Side-chain swaps in a nanobody against a DNA methyltransferase

The target is an adenine-specific, site-specific DNA methyltransferase from Pasteurellaceae.

Target sequence: MDFEKKFTALFKSIAPQYRRSEVFYDFITIFALEFYLIIYGAQADESLRQRYQTAGEHYNEDEKQALSRLFNIIVEALEHKTYDFLGSVFMSLDLGDQYKAQYFTPSHIAHLMAAVTLSDCHSLIKKRGFLTLQEPTCGSGVMIIEAYNYLREEDFNPQQQMWAQARDLDFTAALMCYIQMTLLHIPGEVIIGNTLKDEVNYHLYTPAHIMGNWNKKLESADSYTEAEYQVIEPEPVEEPPLDIDWENEPMFY

Starting nanobody, numbered sequentially along the chain: QVQLVESGGGLVQPGGSLRLSCAASGSIISLSEMGWYRQAPGKQRELVAHIGFLSVTNYADSVKGRFTISRDNAKNTVYLQMNSLKPEDTAVYYCNEEVRRLLARLLGYSEGYDSWGQGTQVTVSS

Structure prediction before any mutation:
């Protein structure tokens, strides 16, 4: 079954009265924050709770049925194959100009980068029990997912031996990452916000982080763990041409 | 371990009402597909009502407008309100919870599951 075509075809038919980017944002928001609210309960950030409610209020019962079927396709796809499904379908959707220029690294390139980045980590994992990854512009999480895949290929259990911090300024990208990390049971934290401005940041821990007691694991780890491994952030391998900033990006591939 | 306990069945006259309850334990019903099925003697088990993600509901044609499925996430319980009951609604009613593997792992289970209650008898006699 081609889950990407199934997703794309269904998505195009949902709520045609709204812009495609608005429907996609609402869909991602609803389902990402459903997980968040289940985990956090009364401790949930009120701004995130309001975002969840606002996104859901746009849709009637028939449209919610279609959104639920759309979410099931993600679950089926990730059960079939562990990869950046959402990033892949995002690139094939016609969402207009509502999103910032976002380019998601193709899964096969991300896998190669993960293999290179992690080739030296075997002794560290065997000695210390786990490694930590930082992805400061995570997008939909393709680099984290492919690091996960690489560690599994090397006979590690990344659900216990990898912890990931993912950050993105863009709510949609960060929430796509959160959905996929959550469904793949990847322990970690998704941060929505800008490190450099100290603006309001939203911190979303995955269920695997909580179930694995990763706050304590990270407290007991030496500080050098955070600095030793960073998934290679691609120098912008390719940006959409319309969003190229000439003065700052000519060295970007 | 997941357990589903049905209650609320019984004997009722045509045109009457019953409310079935299904209390779930060991799961979080907002992460699941839940449904009511029924089986009359000598017949196959059939879907009556289903409630899925976002509390989206579906009904068999034979019960539309008469039955309402709902859930209370705080009580982890699914309900079937059955109005305008007819003799052909006589059956054993079963609660079902289905959770796919990736969602089951959020509950601490290694595999997806398809759980059934023991059933509750509904008899509509004229």
């Amino acid at each position: 079954m081609d889950f990407e075509k199934k997703f794309t075809a269904l998505f195009k038919s949902i709520a045609p009265q709204y812009r495609r980017s608005e429907v996609f944002y609402d869909f991602i928001t609803i389902f990402a924050l459903e997980f968040y609210l289940i985990i956090y309960g009364a401790q949930a950030d009120e701004s995130l709770r309001q975002r969840y409610q606002t996104a859901g209020e746009h849709y009637n019962e028939d449209e919610k049925q279609a959104l639920s079927r759309l979410f099931n396709i993600i679950v089926e796809a990730l059960e079939h194959k562990t990869y950046d499904f959402l990033g892949s379908v995002f690139m094939s959707l016609d969402l207009g100009d509502q999103y910032k220029a976002q380019y998601f690294t193709p899964s096969h390139i991300a896998h190669l980068m993960a293999a290179v980045t992690l080739s030296d980590c075997h002794s560290l994992i065997k000695k210390r029990g786990f490694l930590t990854l930082q992805e400061p512009t995570c997008g939909s999480g393709v680099m984290i997912i492919e690091a996960y895949n690489y560690l599994r290929e090397e006979d590690f259990n990344p659900q216990q031996q990898m912890w990931a911090q993912a950050r993105d300024l863009d709510f949609t990208a960060a929430l796509m990452c959160y959905i996929q990390m959550t469904l793949l049971h990847i322990p970690g934290e998704v941060i929505i916000g800008n490190t450099l401005k100290d603006e309001v940041n939203y911190h979303l821990y995955t269920p695997a982080h909580i179930m694995g007691n990763w706050n304590k694991k990270l407290e007991s780890a030496d500080s050098y763990t955070e600095a030793e491994y960073q998934v290679i952030e691609p120098e912008p391998v390719e940006e959409p041409p319309l969003d190229i900033d000439w003065e700052n990006e000519p060295m970007f591939y | 371990q997941v357990q589903l306990v049905e209650s609320g069945g019984g004997l009722v006259q045509p045109g009457g009402s019953l409310r079935l309850s299904c209390a779930a334990s060991g799961s979080i019903i907002s992460l699941s597909e839940m449904g009511w099925y029924r089986q009359a003697p000598g017949k196959q088990r059939e879907l009556v009502a289903h409630i899925g993600f976002l509390s989206v509901t579906n009904y068999a044609d034979s019960v539309k407008g008469r039955f309402t499925i709902s859930r209370d996430n705080a009580k982890n319980t699914v309900y079937l309100q059955m109005n305008s009951l007819k003799p052909e609604d006589t059956a054993v009613y079963y609660c079902n919870e289905e959770v796919r593997r990736l969602l089951a792992r959020l509950l601490g289970y290694s595999e997806g599951y398809d759980s059934w209650g023991q059933g509750t008898q509904v008899t509509v006699s004229s």

All structures and binding outcomes here are computed predictions, and none has been checked by experiment.

The first step applies S32G+V99A+R105L+L107R to the starting design, and predicted affinity is far lower. Of the four binder residues, only Arg105 in CDR3 has a steady contact beforehand, a hydrogen bond to the target's Gln159. A leucine side chain cannot form that bond. The variant has no reliable modelled position on the target, however, and the other swaps could disturb the binder's own loops, so the lost bond is only one possible cause. The starting design remains the parent, the sequence on which the next step builds.

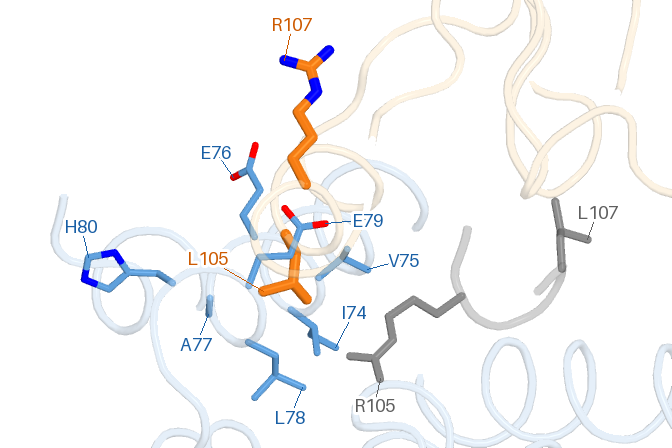
R105L and L107R are overlaid on the parent's pose near target Val75, Leu78 and Glu79, with old side chains gray, new ones orange and target residues blue. The close-ups each come from a single predicted structure, whose polar contacts are dashed; the text follows the consensus of the predictions, so the two can differ.

Step two, R101Y+R105K, underperforms the parent in silico. The binder's Arg101 lies against target Glu79 and is tied to it by hydrogen bonds involving both backbones. Tyrosine removes a positive charge beside that acid, while lysine at 105 keeps its charge but has less reach toward target Gln159. Either could matter, but the new complex is too uncertain to show which. Both arginines stay.

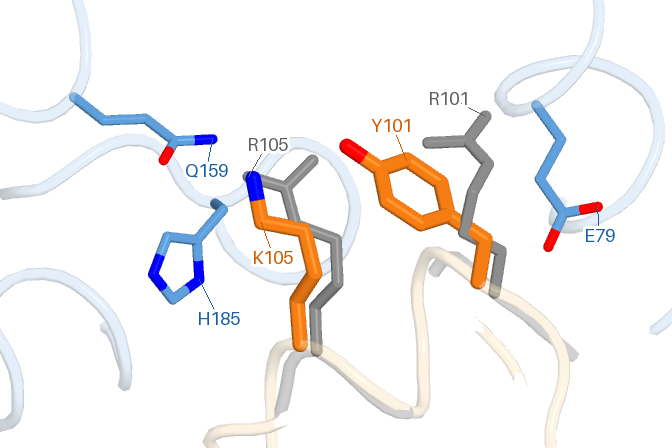
R101Y and R105K are shown with target Glu79, Gln159 and His185.

In step three, L31G+N58V is computed to be strongly unfavorable. The parent's Leu31, in CDR1, rests on Phe35 and Ile38 of a target helix, whereas its Asn58 only brushes target Gln65. Glycine leaves no side chain to cover that hydrophobic patch, which seems the likelier reason that the variant finds no convincing fit. The pair is dropped.

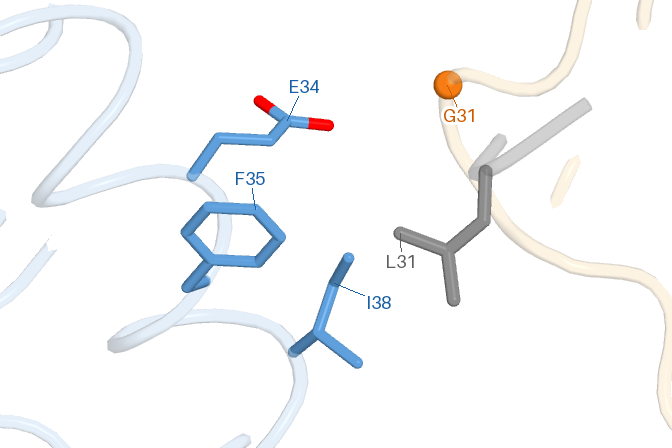
L31G is laid onto the parent's pose beside target Glu34, Phe35 and Ile38.

Step four introduces S30M+S55H+R100N+R105N, which underperforms by a wide margin in silico. The binder's two serines make only glancing contacts, but its Arg100 lies along target Val75, Glu76 and Glu79 and forms salt bridges with both glutamates. Arginine suits this helix because its long stem covers nonpolar surface while its tip pairs with the acids. Asparagine is short and neutral. With Arg105 also replaced and no dependable structure to inspect, the loss cannot be assigned to one swap, and none is kept.

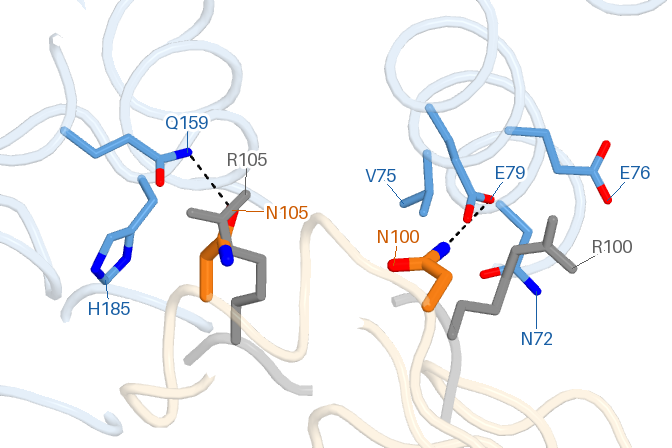
R100N and R105N appear with target Val75, Glu76, Glu79 and Gln159.

With F53A+R100N, in step five, predicted affinity is again much lower. The binder's Phe53, in CDR2, sits against target Phe71 and Asn72, and its backbone hydrogen-bonds to target Ser68. Alanine removes the ring just as asparagine removes the charge at 100. Weakening two loops together plausibly explains why no clear binding mode emerges. The parent is unchanged.

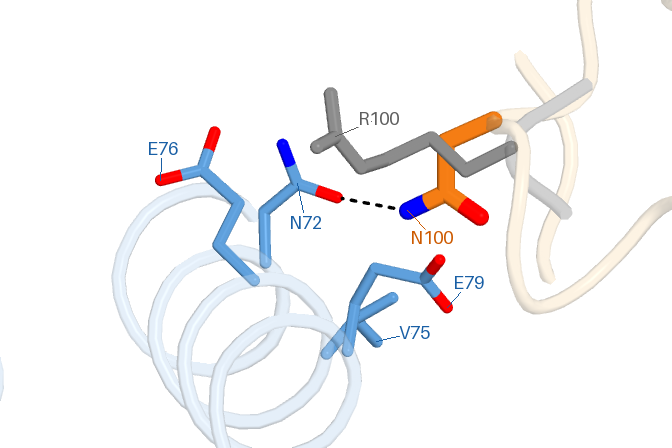
R100N is shown beside target Asn72, Val75, Glu76 and Glu79.

Step six, S55R+R100A, is computed to be highly unfavorable and is discarded. Arginine at binder position 55 might be expected to suit the nearby target Glu61, but the variant cannot be placed well enough to tell. Alanine at 100 cannot bridge to target Glu76 or Glu79. Three poor variants now share the loss of Arg100, which suggests that it is an anchor, although none changes it alone.

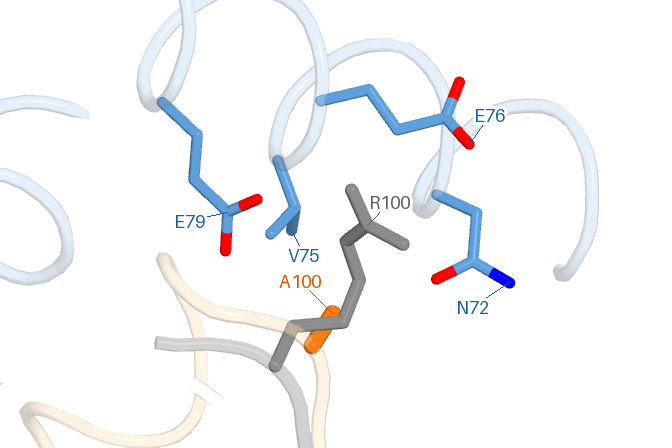
R100A is superimposed on the parent's pose near target Val75, Glu76 and Glu79.

Step seven makes I28M+R105I, and the variant falls far below the parent in predicted affinity. The binder's Ile28 only grazes target Ile38, so the clearer change is at 105, where a branched nonpolar side chain replaces the hydrogen-bond donor to target Gln159. The new contacts cannot be read with any certainty. A preference for arginine would fit all four replacements tried there, and the parent keeps it.

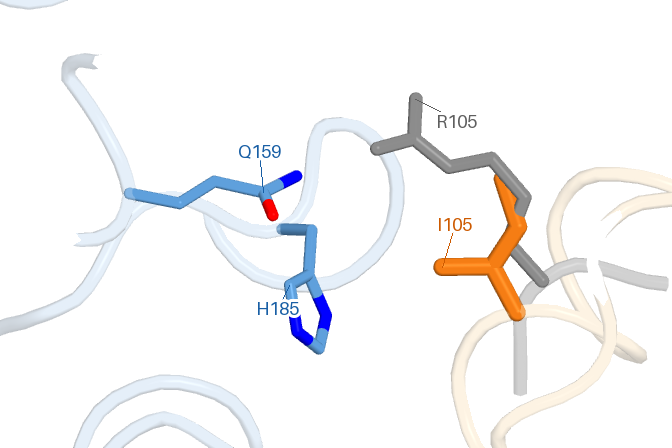
R105I is drawn with target Gln159 and His185.

In step eight, L102W+L103V underperforms severely in silico. The parent's Leu102 fits against target Leu78, Glu79 and Leu183, with a backbone hydrogen bond to Glu79, and its Leu103 meets target Phe35. Both replacements are hydrophobic, but tryptophan may be too bulky for the first site and valine too short for the second. That remains an inference, since the variant has no trustworthy pose. Both leucines are retained.

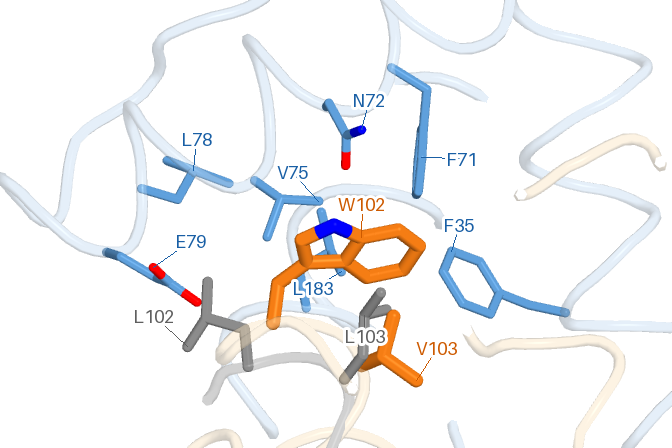
L102W and L103V are laid onto the parent's pose among target Phe35, Leu78, Glu79 and Leu183.

Step nine, S55D+T57S, outperforms the parent in silico. Both positions lie in CDR2 at the rim of the interface. The binder's Asp55 skims target Glu61 as the serine did, and position 57 trades a faint contact with target Gln65 for one with Glu61. These contacts do not explain the gain, especially as one acid now sits near another. The variant becomes the parent.

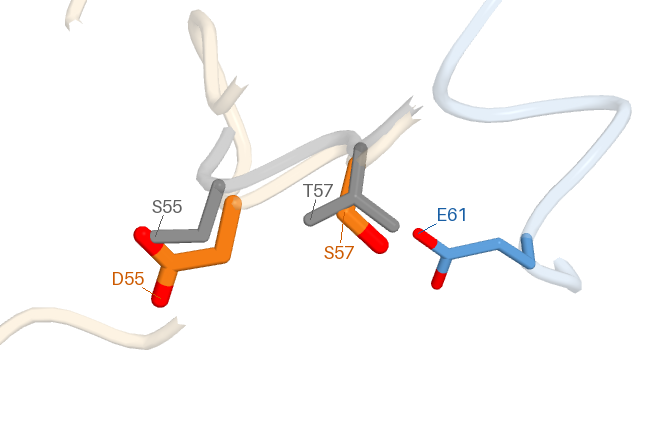
S55D and T57S are shown near target Glu61.

For step ten, D55H+S57Y+R100L+L102R, predicted affinity is far lower. Two rim residues grow into rings, and two CDR3 residues exchange character. Leucine at 100 cannot form the salt bridges to target Glu76 and Glu79, while arginine at 102 brings a charge to where leucine met target Leu78. No credible complex results, perhaps because each CDR3 side chain now faces a surface that does not suit it. The step nine design stays as parent.

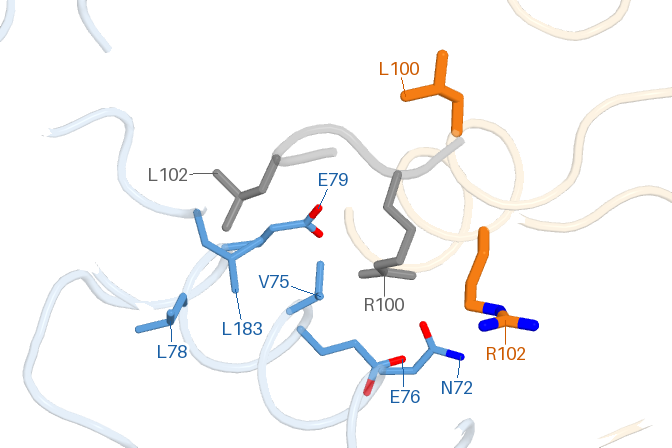
R100L and L102R are overlaid on the parent's pose with target Glu76, Leu78, Glu79 and Leu183.

Step eleven combines S30G+N58R+E98K+L107V and is computed to be favorable. In the current parent, Asn58 hydrogen-bonds to target Gln65. Arg58 keeps such a bond and also lays its longer side chain against that residue. The binder's Gly30 stays at the fringe of target Glu34 and Ile38, and positions 98 and 107 have no lasting contact before or after. Elsewhere, the backbone of binder Phe53 regains a hydrogen bond to target Ser68. The extra packing at 58 may contribute, but it is not isolated, and all four swaps are carried forward.

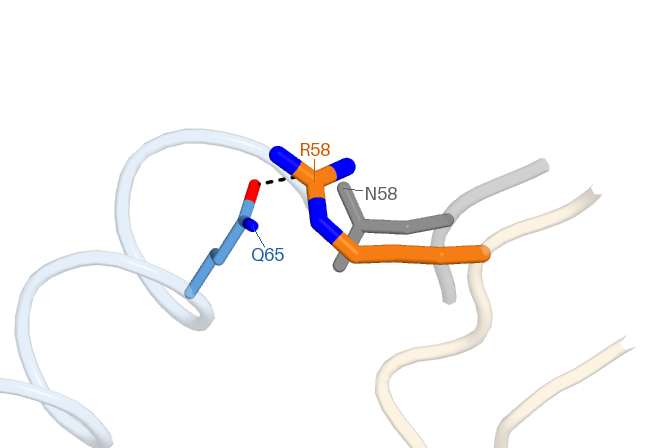
N58R is shown with target Gln65.

In step twelve, L31Y+V107S gives higher predicted affinity. The binder's Tyr31 covers the same target residues as leucine, Phe35 and Ile38, and Ser107 comes just within reach of target Met211. The nanobody also shifts, bringing its Phe53 against target Phe35. An aromatic ring at 31 may cover this patch more fully, a reading consistent with the poor glycine variant, though the serine could share the credit. Both swaps enter the parent.

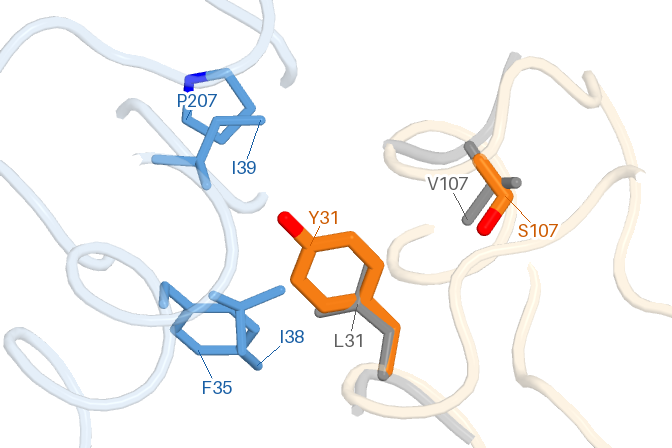
L31Y and V107S are shown with target Phe35, Ile38, Ile39 and Pro207, the old binder laid onto the new pose.

Step thirteen, R58Y+G112I, is computed to be very unfavorable. The parent's Arg58 leans on target Gln65, and a rigid, neutral ring may fit there less easily. Its Gly112 has no regular target contact, but glycine allows backbone angles that isoleucine does not, so CDR3 could be distorted. The modelled placement is too doubtful to separate these explanations, and neither swap is adopted.

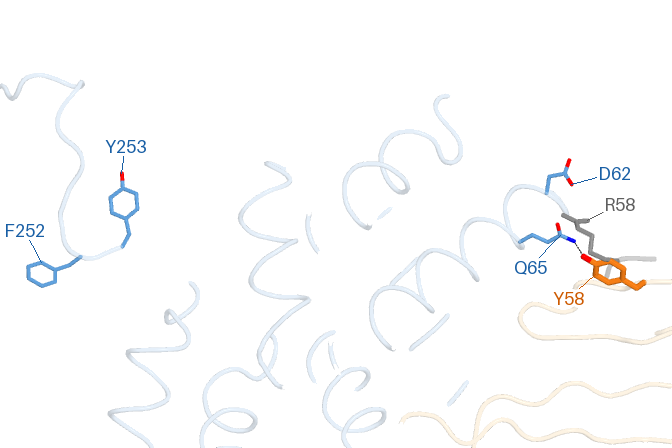
R58Y appears with target Asp62, Gln65, Phe252 and Tyr253.

The pair L102N+D114I, in step fourteen, underperforms the parent in silico. The binder's Asn102 keeps its contact and backbone hydrogen bond with target Glu79 and adds a bond to the backbone of target Leu183, but gives up leucine's packing against Leu78 and Leu183. The pose moves, and binder Arg101 no longer rests on Glu79. New contacts form near the target's C terminus: binder Ile114 with Ile244, binder Glu33 and Arg100 with Phe252, and binder His50 with Tyr253. These apparently do not repay the hydrophobic fit lost at 102, so the parent stands.

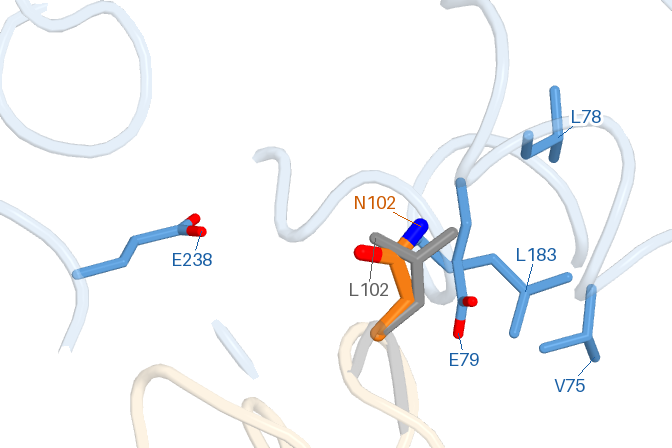
L102N is drawn among target Val75, Leu78, Glu79 and Leu183.

Step fifteen makes Y31F+L54W, and predicted affinity is higher. The parent's Leu54 contacts target Ile30, Phe31 and Lys64. Trp54 keeps these, extends to target Tyr52, Gly56 and Leu67, and makes a backbone hydrogen bond to target Glu34, suggesting that the indole fills space that leucine left empty. The binder's own Phe31, lacking tyrosine's hydroxyl, adds target Ile39 to Phe35 and Ile38. As the pose adjusts, binder Phe53 meets target Glu34, binder Val56 meets target Ser68, and the backbone of binder Ser57 bonds to target Gln65. Either swap could supply the gain, and both are kept.

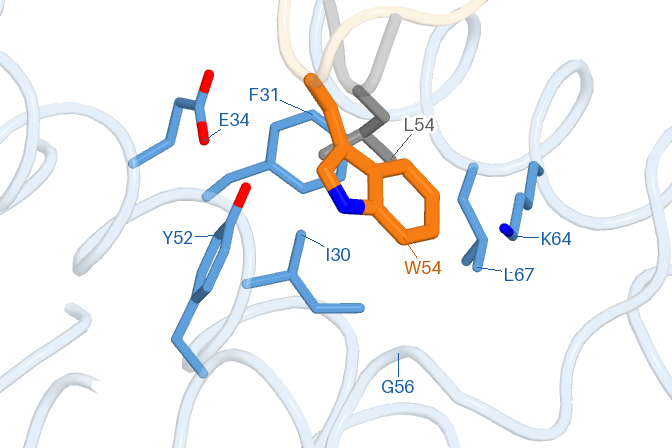
L54W is shown with target Ile30, Phe31, Glu34, Tyr52, Gly56, Lys64 and Leu67.

This design is the best overall and far outperforms the start in silico. It carries S30G+L31F+L54W+S55D+T57S+N58R+E98K+L107S.

Final nanobody: QVQLVESGGGLVQPGGSLRLSCAASGSIIGFSEMGWYRQAPGKQRELVAHIGFWDVSRYADSVKGRFTISRDNAKNTVYLQMNSLKPEDTAVYYCNEKVRRLLARLSGYSEGYDSWGQGTQVTVSS

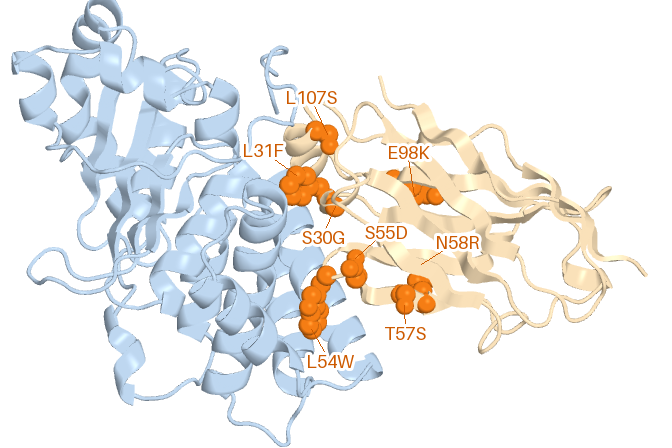
The whole final complex is shown with the target pale blue, the binder pale orange and the side chains that differ from the start as orange spheres.

The predictions favor a binder that covers the target's hydrophobic helical surface with aromatic side chains: phenylalanine at 31 over target Phe35, Ile38 and Ile39, phenylalanine at 53 against target Phe31, Phe35 and Phe71, and tryptophan at 54 reaching target Tyr52 and Leu67. Beside them, binder Val56 and the Ser57 backbone hold the helix around target Gln65. In CDR3, the favored pattern is arginine at 100 and 101 by the acidic patch around target Glu79, leucine at 102 against target Leu78 and Leu183, and leucines at 103 and 106 on target Phe35. The binder's Arg105 also appears worth keeping, although its partner changes from target Gln159 to Phe252.

The predictions disfavor variants that strip the side chain from binder position 31 or 53, replace those CDR3 arginines, put valine or tyrosine at 58, or make 102 polar, charged or much larger. Every step changes several residues at once, so these preferences are best supported where they recur, at positions 100, 102 and 105.